Designing a minibinder against a YecA family protein

The target is a YecA family protein from Gammaproteobacteria: MARQPIKWDHSGPDITNQDLRMSEKSVNHNELEILLSRCGSRRNPGEVHGLLCSCLAVAGIDGAGEWLVQVLEATDPNSAARAECELMLDDLYATTWRQLVERQSEFQLLLPDDMDSTAARAEAMGRWCEGFLNGLISHKKSEELKDRLVAEPLADIISDIVEIARATTDEDAEAEEEENAYTELVEYLRVAAQLAYEELAEFRSLTENQLFEKPEHLH

The starting binder is: ASLFRLLREFLGDELFREFMEFFFREFREEYREIFGDNGKITIISLFRAFLEIFDDFVRSRADDDD

In silico complex, binder last:
């Protein structure tokens, strides 16, 4: 292995922005699917990435740690296949976190490429939506977080993602129209995930709040 | 080029945020009107709902333009 797995703890990654960029590797949906299968996971890469996005939104690095545990649940911790999968999951985490943190970055969903059918890509998009929704509910939540999830704009975002998760293709539909529809729904999800990340920022800044007192208390 | 990307480039960040808040709210209303109790949802039907919301937003900005 050319690179060691990222060390995780509750205080955040022990790496700099330069280290993040040096560790970044574009993660491919089909490659991750193969590695997940080899290590005995039944999870879809879209589901895995959707879960990561919402875990990061809700709890930052603590959420990403729990994400990794969930994805690798029931796999053999001593297998070489799991070690390989962990390296790709580390790359996915680093890429996704940089994209969400850097407002000018183009955040992208992990989905099959254009060589796959529109039906297969739409199914993966639905799996991404399911993963995203699961991450919003998989953590113990304060009353304040629960209240935020049922308020606007998050309540509308969640409702819309539920409907996109259910959506299917139609064998009788015109292929170009379906491709356009898929493209716009993916762009919608990209924007919605970024906005959800921004809306939940206060729930991820606990260490900063403890060190400096909240500014509204210092009037 | 996606309609969302083009609109963000045209509006800039602040107006695009306003548009997206309008969009999220209106999507639920359009989806309810189009689907009713019908259980079948296709990606094309959702895209058509997106187009209706985009048109409504453009009309609402034109009405407010004085």
């Amino acid at each position: 292995m050319a690179r060691q797995p990222i060390k995780w703890d509750h205080s955040g990654p022990d790496i700099t922005n330069q280290d993040l960029r040096m560790s970044e590797k574009s993660v491919n949906h089909n490659e991750l699917e193969i590695l997940l299968s080899r290590c005995g996971s039944r999870r879809n890469p879209g589901e895995v990435h959707g879960l990561l996005c919402s875990c990061l939104a809700v709890a930052g690095i603590d959420g990403a740690g729990e994400w990794l545990v969930q994805v690798l649940e029931a796999t053999d911790p001593n297998s070489a296949a799991r070690a390989e999968c962990e390296l790709m999951l580390d790359d996915l985490y680093a890429t996704t976190w940089r994209q969400l943190v850097e407002r000018q970055s183009e955040f992208q969903l992990l989905l099959p490429d254009d060589m796959d059918s529109t039906a297969a890509r739409a199914e993966a998009m639905g799996r991404w939506c399911e993963g995203f929704l699961n991450g919003l509910i998989s953590h113990k939540k304060s009353e304040e977080l629960k209240d935020r999830l049922v308020a606007e704009p998050l309540a509308d975002i969640i409702s819309d993602i539920v409907e996109i998760a259910r959506a299917t293709t139609d064998e009788d539909a015109e292929a170009e129209e379906e491709e356009n529809a898929y493209t716009e729904l993916v762009e919608y999800l990209r924007v919605a995930a970024q906005l959800a990340y921004e809306e939940l920022a206060e729930f991820r800044s606990l260490t900063e709040n403890q060190l400096f007192e909240k500014p509204e208390h210092l009037h | 080029a996606s309609l969302f990307r083009l609109l963000r480039e045209f509006l800039g960040d602040e107006l695009f945020r306003e548009f997206m808040e309008f969009f999220f709210r209106e999507f639920r209303e359009e989806y309810r009107e189009i689907f009713g109790d019908n259980g079948k949802i296709t990606i094309i039907s959702l895209f058509r709902a997106f187009l209706e919301i985009f048109d409504d937003f453009v009309r609402s900005r034109a009405d407010d333009d004085d």

All structures and effects here come from computational prediction, and none has been measured in an experiment.

1. What does F4R do to the starting binder, our first parent? Binder Phe4, in helix 1, rests against target Glu187 and Tyr188. The change is predicted to be strongly deleterious, and the parent stays. No reliable binding pose emerges. Although arginine might seem to suit a nearby glutamate, its charged group is probably a poor substitute for a nonpolar surface against Tyr188.

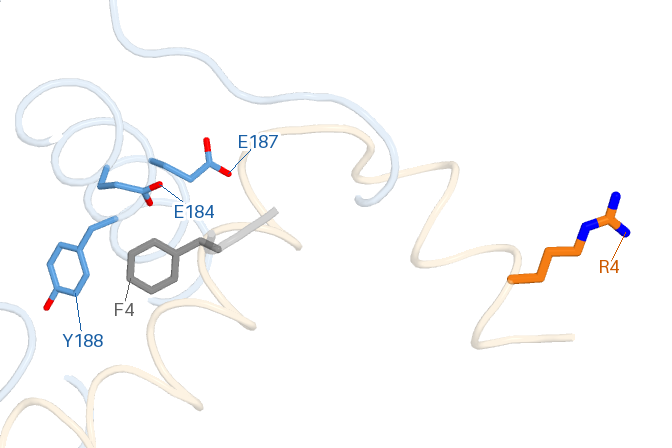
F4R is overlaid on the parent's pose near target Glu184, Glu187 and Tyr188, with the old side chain gray, the new one orange and target residues blue. In every panel, a dashed line is a polar contact in that particular model; only those that persist from model to model count as bonds in the text.

2. How does L3K fare? Binder Leu3 lies against target Glu184 and hydrogen-bonds to it through the backbone. The result is a predicted gain, making this the new parent. Lys3 keeps only the backbone bond and forms no salt bridge, so the contacts do not explain the gain. Lysine may simply suit these acidic surroundings better than leucine.

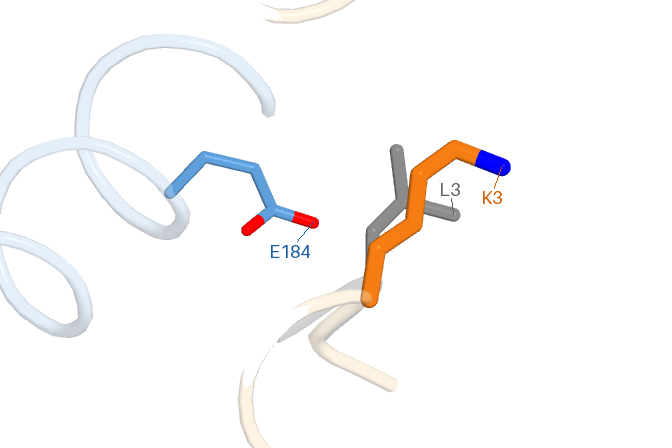
L3K is shown beside target Glu184.

3. What happens with S2T, N38G and F50L together? Binder Ser2 hydrogen-bonds to target Glu184 and touches Glu187, loop residue Asn38 has no lasting contact, and Phe50 in helix 3 meets target Glu184, Leu185 and Tyr188. The predicted effect is positive, and all three are carried forward. Thr2 lies against both glutamates without the hydrogen bond, Gly38 makes no stable contact, and Leu50 touches only Tyr188. Binder Ile43 now reaches target Ala122, suggesting that helix 3 settles differently, but no single change can be credited.

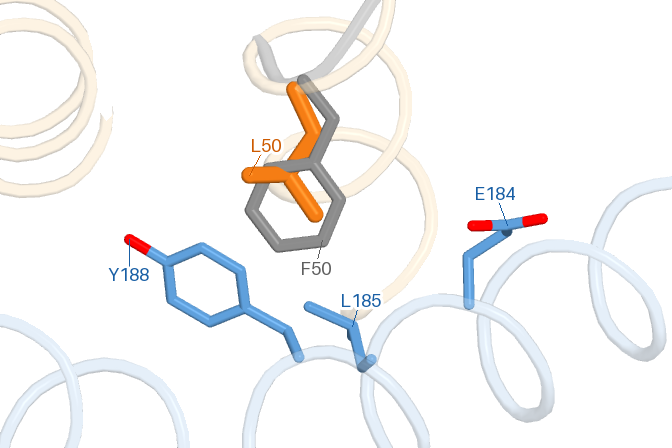
F50L is shown with target Glu184, Leu185 and Tyr188.

4. What comes of pairing T2R with M20W? Binder Thr2 touches target Glu184 and Glu187, while Met20 in helix 2 lies across target Tyr188, Val191 and Leu195. A large predicted loss follows, and both are dropped. The complex has no dependable pose. A rigid tryptophan may not fit where flexible methionine does, though Arg2 could share the blame.

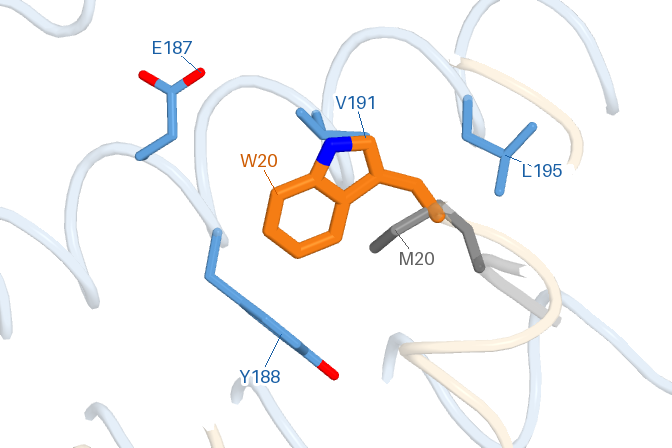
M20W is shown among target Glu187, Tyr188, Val191 and Leu195.

5. What is the effect of I44A? Binder Ile44, in helix 3, contacts target Glu177 and Glu178. The change is predicted to be neutral and is not kept. Ala44 still touches Glu177, while binder Arg28 loses contact with target Ser159. A large nonpolar side chain seems to add little against these two acidic residues.

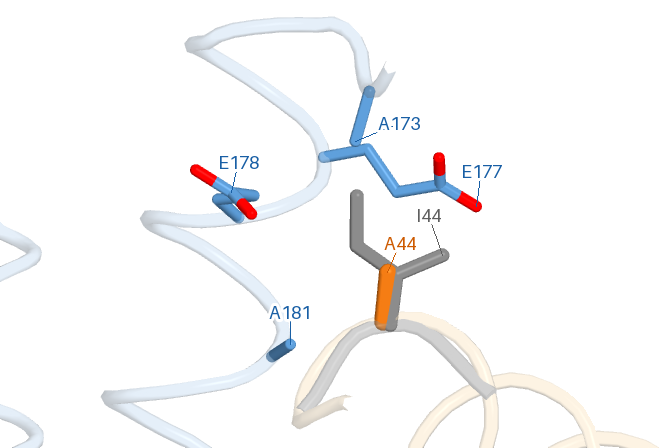
I44A is shown near target Ala173, Glu177, Glu178 and Ala181.

6. How do Y31F and F47P fare together? Binder Tyr31, in helix 2, hydrogen-bonds to target Ser159 and Asp160 and leans on Asp160 and Glu163. Binder Phe47 covers target Asn180, Ala181 and Glu184. The predicted effect is strongly negative, so the parent stands. No trustworthy pose is found. Phe31 lacks the hydrogen-bonding hydroxyl and proline may distort helix 3, but this round cannot separate the two.

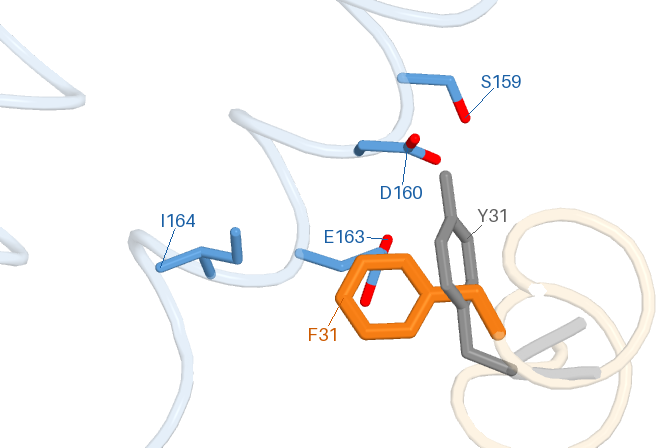
Y31F is overlaid on the parent's pose beside target Ser159, Asp160, Glu163 and Ile164.

7. What about I41F with F47S? Binder Ile41, in the loop before helix 3, touches target Ala167 and shares a backbone-to-backbone hydrogen bond with Thr168. Binder Phe47 lies over target Asn180, Ala181 and Glu184. The pair is predicted to be neutral and is set aside. Phe41 keeps only the backbone bond, and Ser47 touches target Ala181 and Leu185. Among other shifts, binder Arg8 replaces Arg5 in a salt bridge to target Glu187. Neither original side chain appears essential, although opposing effects could cancel.

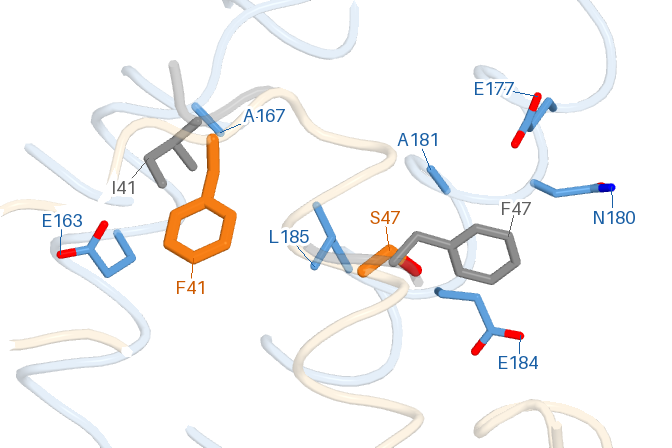
I41F and F47S are shown with target Glu163, Ala167, Glu177, Asn180, Ala181, Glu184 and Leu185.

8. What follows from T2R with R17M? Binder Thr2 sits against target Glu184 and Glu187. Binder Arg17, in helix 2, rests on target Leu195 and forms a salt bridge with Glu198. This is a predicted loss, and neither change is kept. Arg2 only grazes Glu184, and Met17 keeps the Leu195 contact without the salt bridge. Binder Met20 also loses Leu195. Either the looser fit at position 2 or the missing charge pair could be responsible.

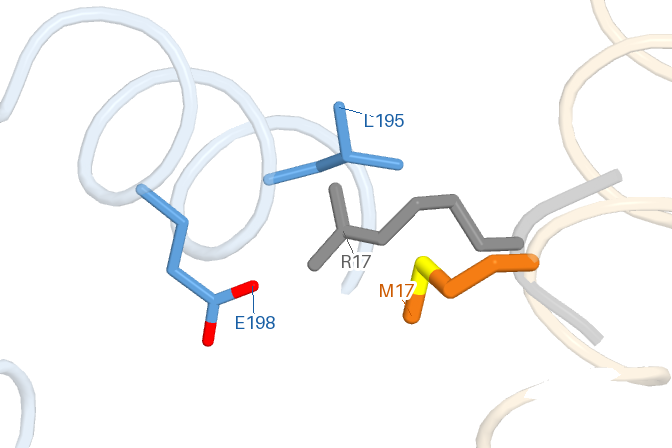
R17M is shown with target Leu195 and Glu198.

9. How does the binder respond to T2V and K3R? Its Thr2 touches target Glu184 and Glu187, and its Lys3 backbone hydrogen-bonds to Glu184. The combination is predicted to be deleterious, leaving the parent in place. Val2 has no consistent target contact, and Arg3 trades the backbone bond for a salt bridge to Glu184. That bridge apparently does not make up for a less snug fit at the start of helix 1.

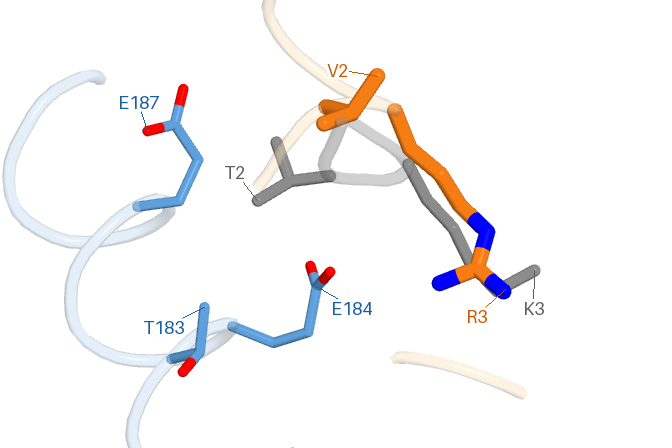
T2V and K3R are shown near target Thr183, Glu184 and Glu187.

10. What do F23W, F27L and L50S do together? Binder Phe23, Phe27 and Leu50 all press on target Tyr188, and Phe27 also meets Asp160. The predicted loss is large, and all three are discarded. No convincing pose remains. Making one side chain larger, one smaller and one polar probably disrupts the nonpolar cluster around Tyr188, and perhaps the binder's own core.

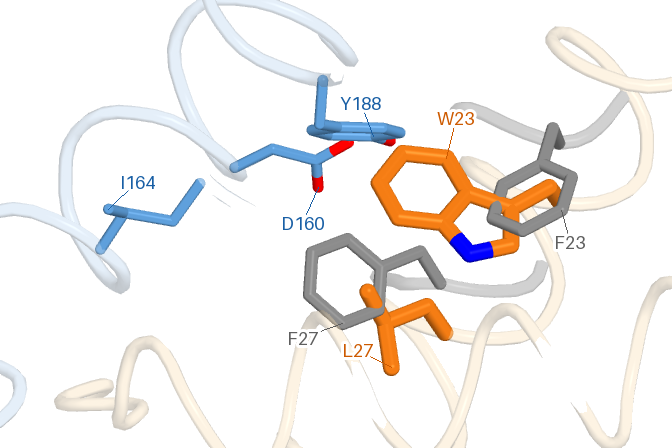
F27L and F23W are overlaid on the parent's pose near target Asp160, Ile164 and Tyr188.

11. What happens when F4L accompanies R28K? Binder Phe4 contacts target Glu187 and Tyr188, while Arg28 in helix 2 forms a salt bridge with target Asp156 and touches Ser159. The pair is predicted to be beneficial and becomes the parent. Leu4 retains both contacts and adds a backbone hydrogen bond to Glu184, Lys28 keeps the bridge but not the Ser159 contact, and binder Thr2 reaches target Thr183. Leucine may let helix 1 seat better while remaining nonpolar, though Lys28 could also contribute.

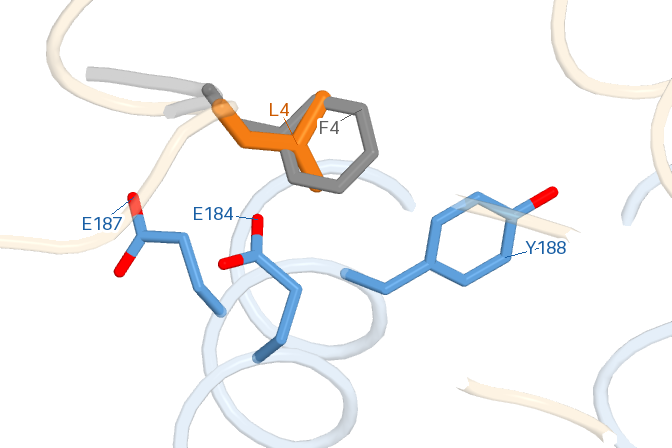
F4L is shown with target Glu184, Glu187 and Tyr188.

12. What does L46I do? Binder Leu46, in helix 3, sits against target Ile164 and Leu185. The predicted effect is strongly negative, and leucine stays. Ile46 touches the same two residues, but binder Tyr31 loses a hydrogen bond to target Asp160 and binder Phe47 loses target Asn180. These shifts hardly explain so large a loss. Isoleucine branches closer to the backbone, which may suit this site or the helix less well.

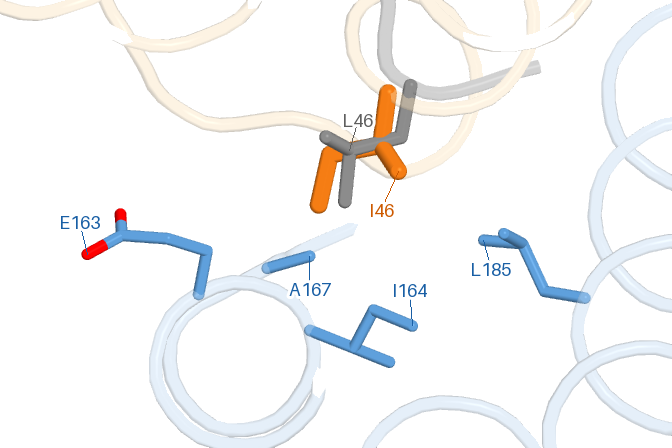
L46I is shown with target Glu163, Ile164, Ala167 and Leu185.

13. How do Y31F, I41V and F47Y fare as a set? Binder Tyr31 hydrogen-bonds to target Ser159 and Asp160, and Ile41 touches target Ala167 and bonds to the Thr168 backbone. Binder Phe47 spans target Glu177, Asn180, Ala181 and Glu184. The set gives a predicted loss and is not adopted. Val41 adds contact with target Arg166, and Tyr47 keeps the same neighbors. Phe31 still lies against target Asp160 and Glu163 but makes no hydrogen bonds, so the missing hydroxyl is the likeliest cause.

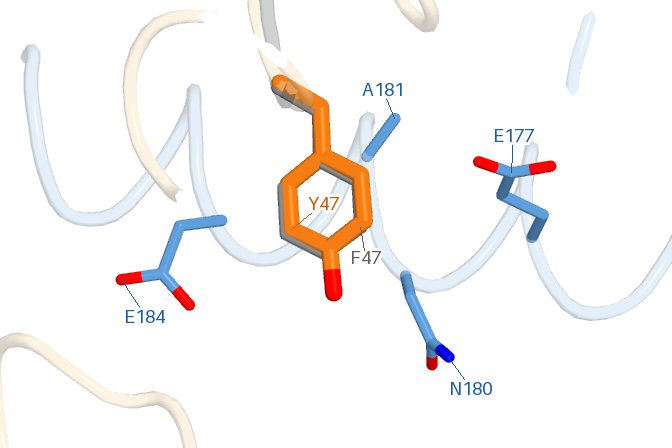
F47Y is shown with target Glu177, Asn180, Ala181 and Glu184.

14. What comes of I43H with F47Q? Binder Ile43 nestles among target Ala122, Ala167, Thr169, Glu178, Ala181, Tyr182 and Leu185, with a backbone bond to Thr168. Binder Phe47 covers target Glu177, Asn180, Ala181 and Glu184. The pair is predicted to be strongly deleterious and is dropped. It yields no reliable pose. Since serine at 47 is tolerated in round 7, suspicion falls mainly on a polar histidine entering the largely nonpolar pocket around position 43.

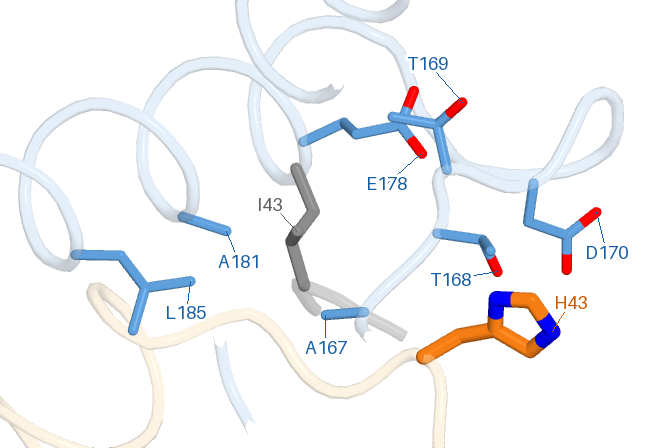
I43H is overlaid on the parent's pose among target Ala167, Thr168, Thr169, Asp170, Glu178, Ala181 and Leu185.

15. What is the effect of I41V with R48E? Binder Ile41 touches target Ala167 and bonds to the Thr168 backbone, while Arg48 in helix 3 forms a salt bridge with target Glu177. The predicted effect is negligible, and the parent is unchanged. Val41 keeps those contacts and adds target Arg166, binder Leu46 gains target Glu163, and Glu48 puts a like charge near Glu177. The bridge seems dispensable, unless the added packing offsets its loss.

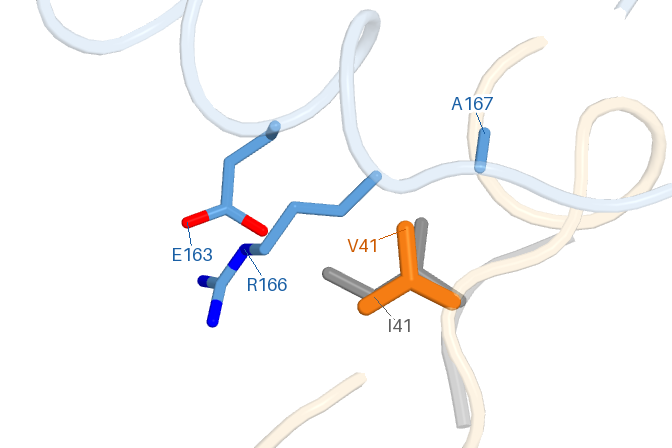
I41V is shown with target Glu163, Arg166 and Ala167.

16. What follows from R25E, F27Y and L46Y? Binder Arg25 only brushes target Glu152 and Asp156, Phe27 contacts target Asp160 and Tyr188, and Leu46 meets target Ile164 and Leu185. A large predicted loss results, and none is kept. No pose can be trusted. Tyrosine may overfill position 46, already sensitive in round 12, but a buried hydroxyl at 27 or charge repulsion at 25 could also matter.

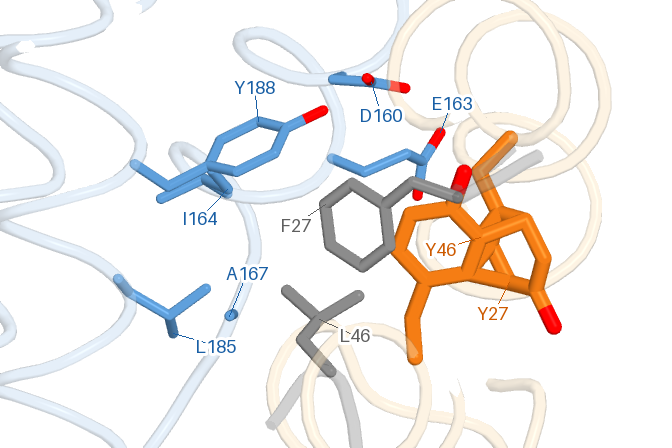
F27Y and L46Y are overlaid on the parent's pose near target Asp160, Glu163, Ile164, Ala167, Leu185 and Tyr188.

17. How does L4A fare? Binder Leu4 touches target Glu187 and Tyr188, and its backbone hydrogen-bonds to Glu184. The change is predicted to be deleterious, so Leu4 remains. Ala4 makes only a backbone bond to Glu187, while binder Thr2 and Lys3 lose their hold on Glu184. Together with round 1, this suggests that a sizeable nonpolar side chain here steadies the start of helix 1.

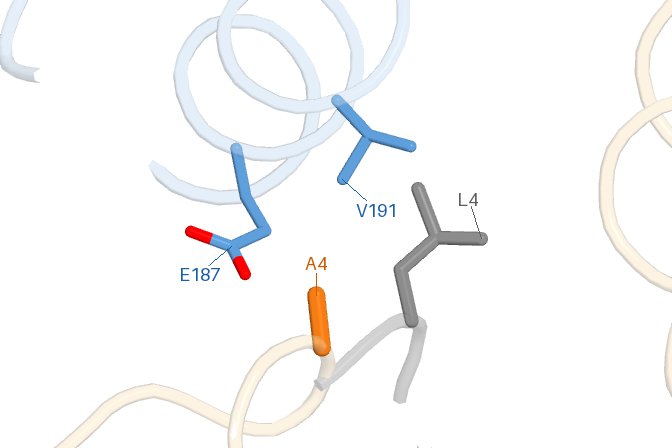
L4A is shown near target Glu187 and Val191, with the old binder laid onto the new pose.

18. What do E21P and F47Y do together? Binder Glu21, in helix 2, touches target Pro153, and Phe47 covers target Glu177, Asn180, Ala181 and Glu184. The predicted effect is positive, and both are carried forward. Pro21 and Tyr47 keep the same neighbors, and binder Leu46 gains target Glu163. The contacts offer little explanation. Removing a negative charge near an acidic surface may help, as may a hydroxyl among polar residues, but neither change is tested alone.

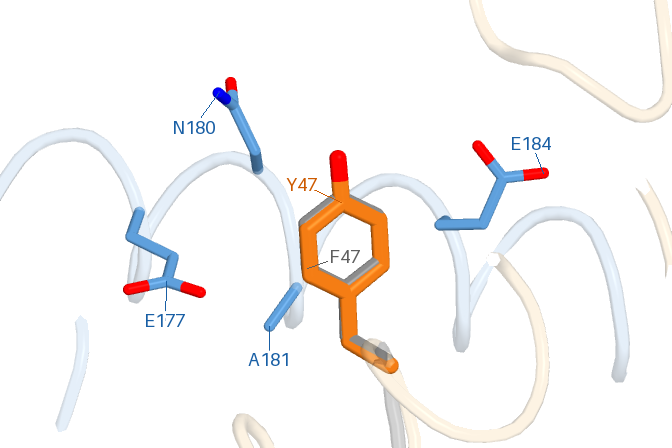
F47Y is shown beside target Glu177, Asn180, Ala181 and Glu184.

The best design is the one from round 18, which carries S2T, L3K, F4L, E21P, R28K, N38G, F47Y and F50L. It shows a large predicted gain over the start, with a confidently modelled interface. Its sequence is: ATKLRLLREFLGDELFREFMPFFFREFKEEYREIFGDGGKITIISLYRALLEIFDDFVRSRADDDD

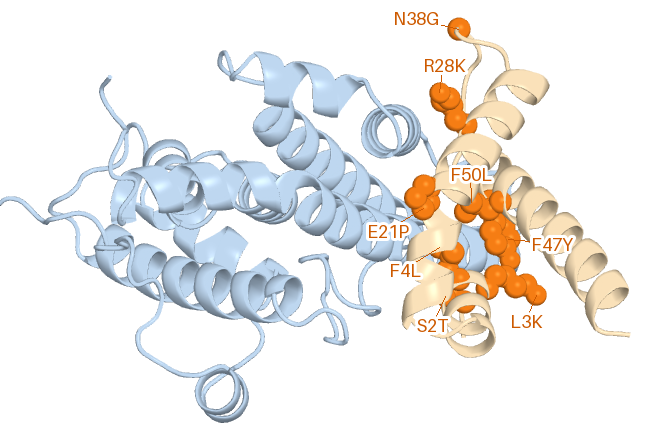
The whole final complex is shown with the target pale blue, the binder pale orange and side chains that differ from the start as orange spheres.

The predictions favor well-fitted nonpolar side chains on two neighboring target patches. Binder Leu4, Phe23, Phe24, Phe27 and Leu50 surround target Tyr188, with Phe16 and Met20 extending the cover to Val191. Binder Ile43 fills the pocket near target Ala167, Tyr182 and Leu185, and Leu46 meets Ile164 and Leu185. The evidence is most direct at positions 4 and 46, and elsewhere rests on contacts or combined changes.

Around these patches, the predictions favor a small polar residue at binder position 2, lysine at 3, and backbone hydrogen bonds from the start of helix 1 to target Glu184. They also favor keeping the Tyr31 hydroxyl for target Ser159 and Asp160, and the backbone pairing of binder positions 41 and 43 with target Thr168. Positive charges at binder positions 5, 17, 25 and 28 pair with target acids, although no individual bridge is shown to be essential. Positions 41, 44, 47 and 48 appear more forgiving.

The predictions argue against arginine or alanine at 4 and isoleucine at 46. With less certainty, they also disfavor extra bulk or polarity in the nonpolar patches, phenylalanine at 31 and proline at 47.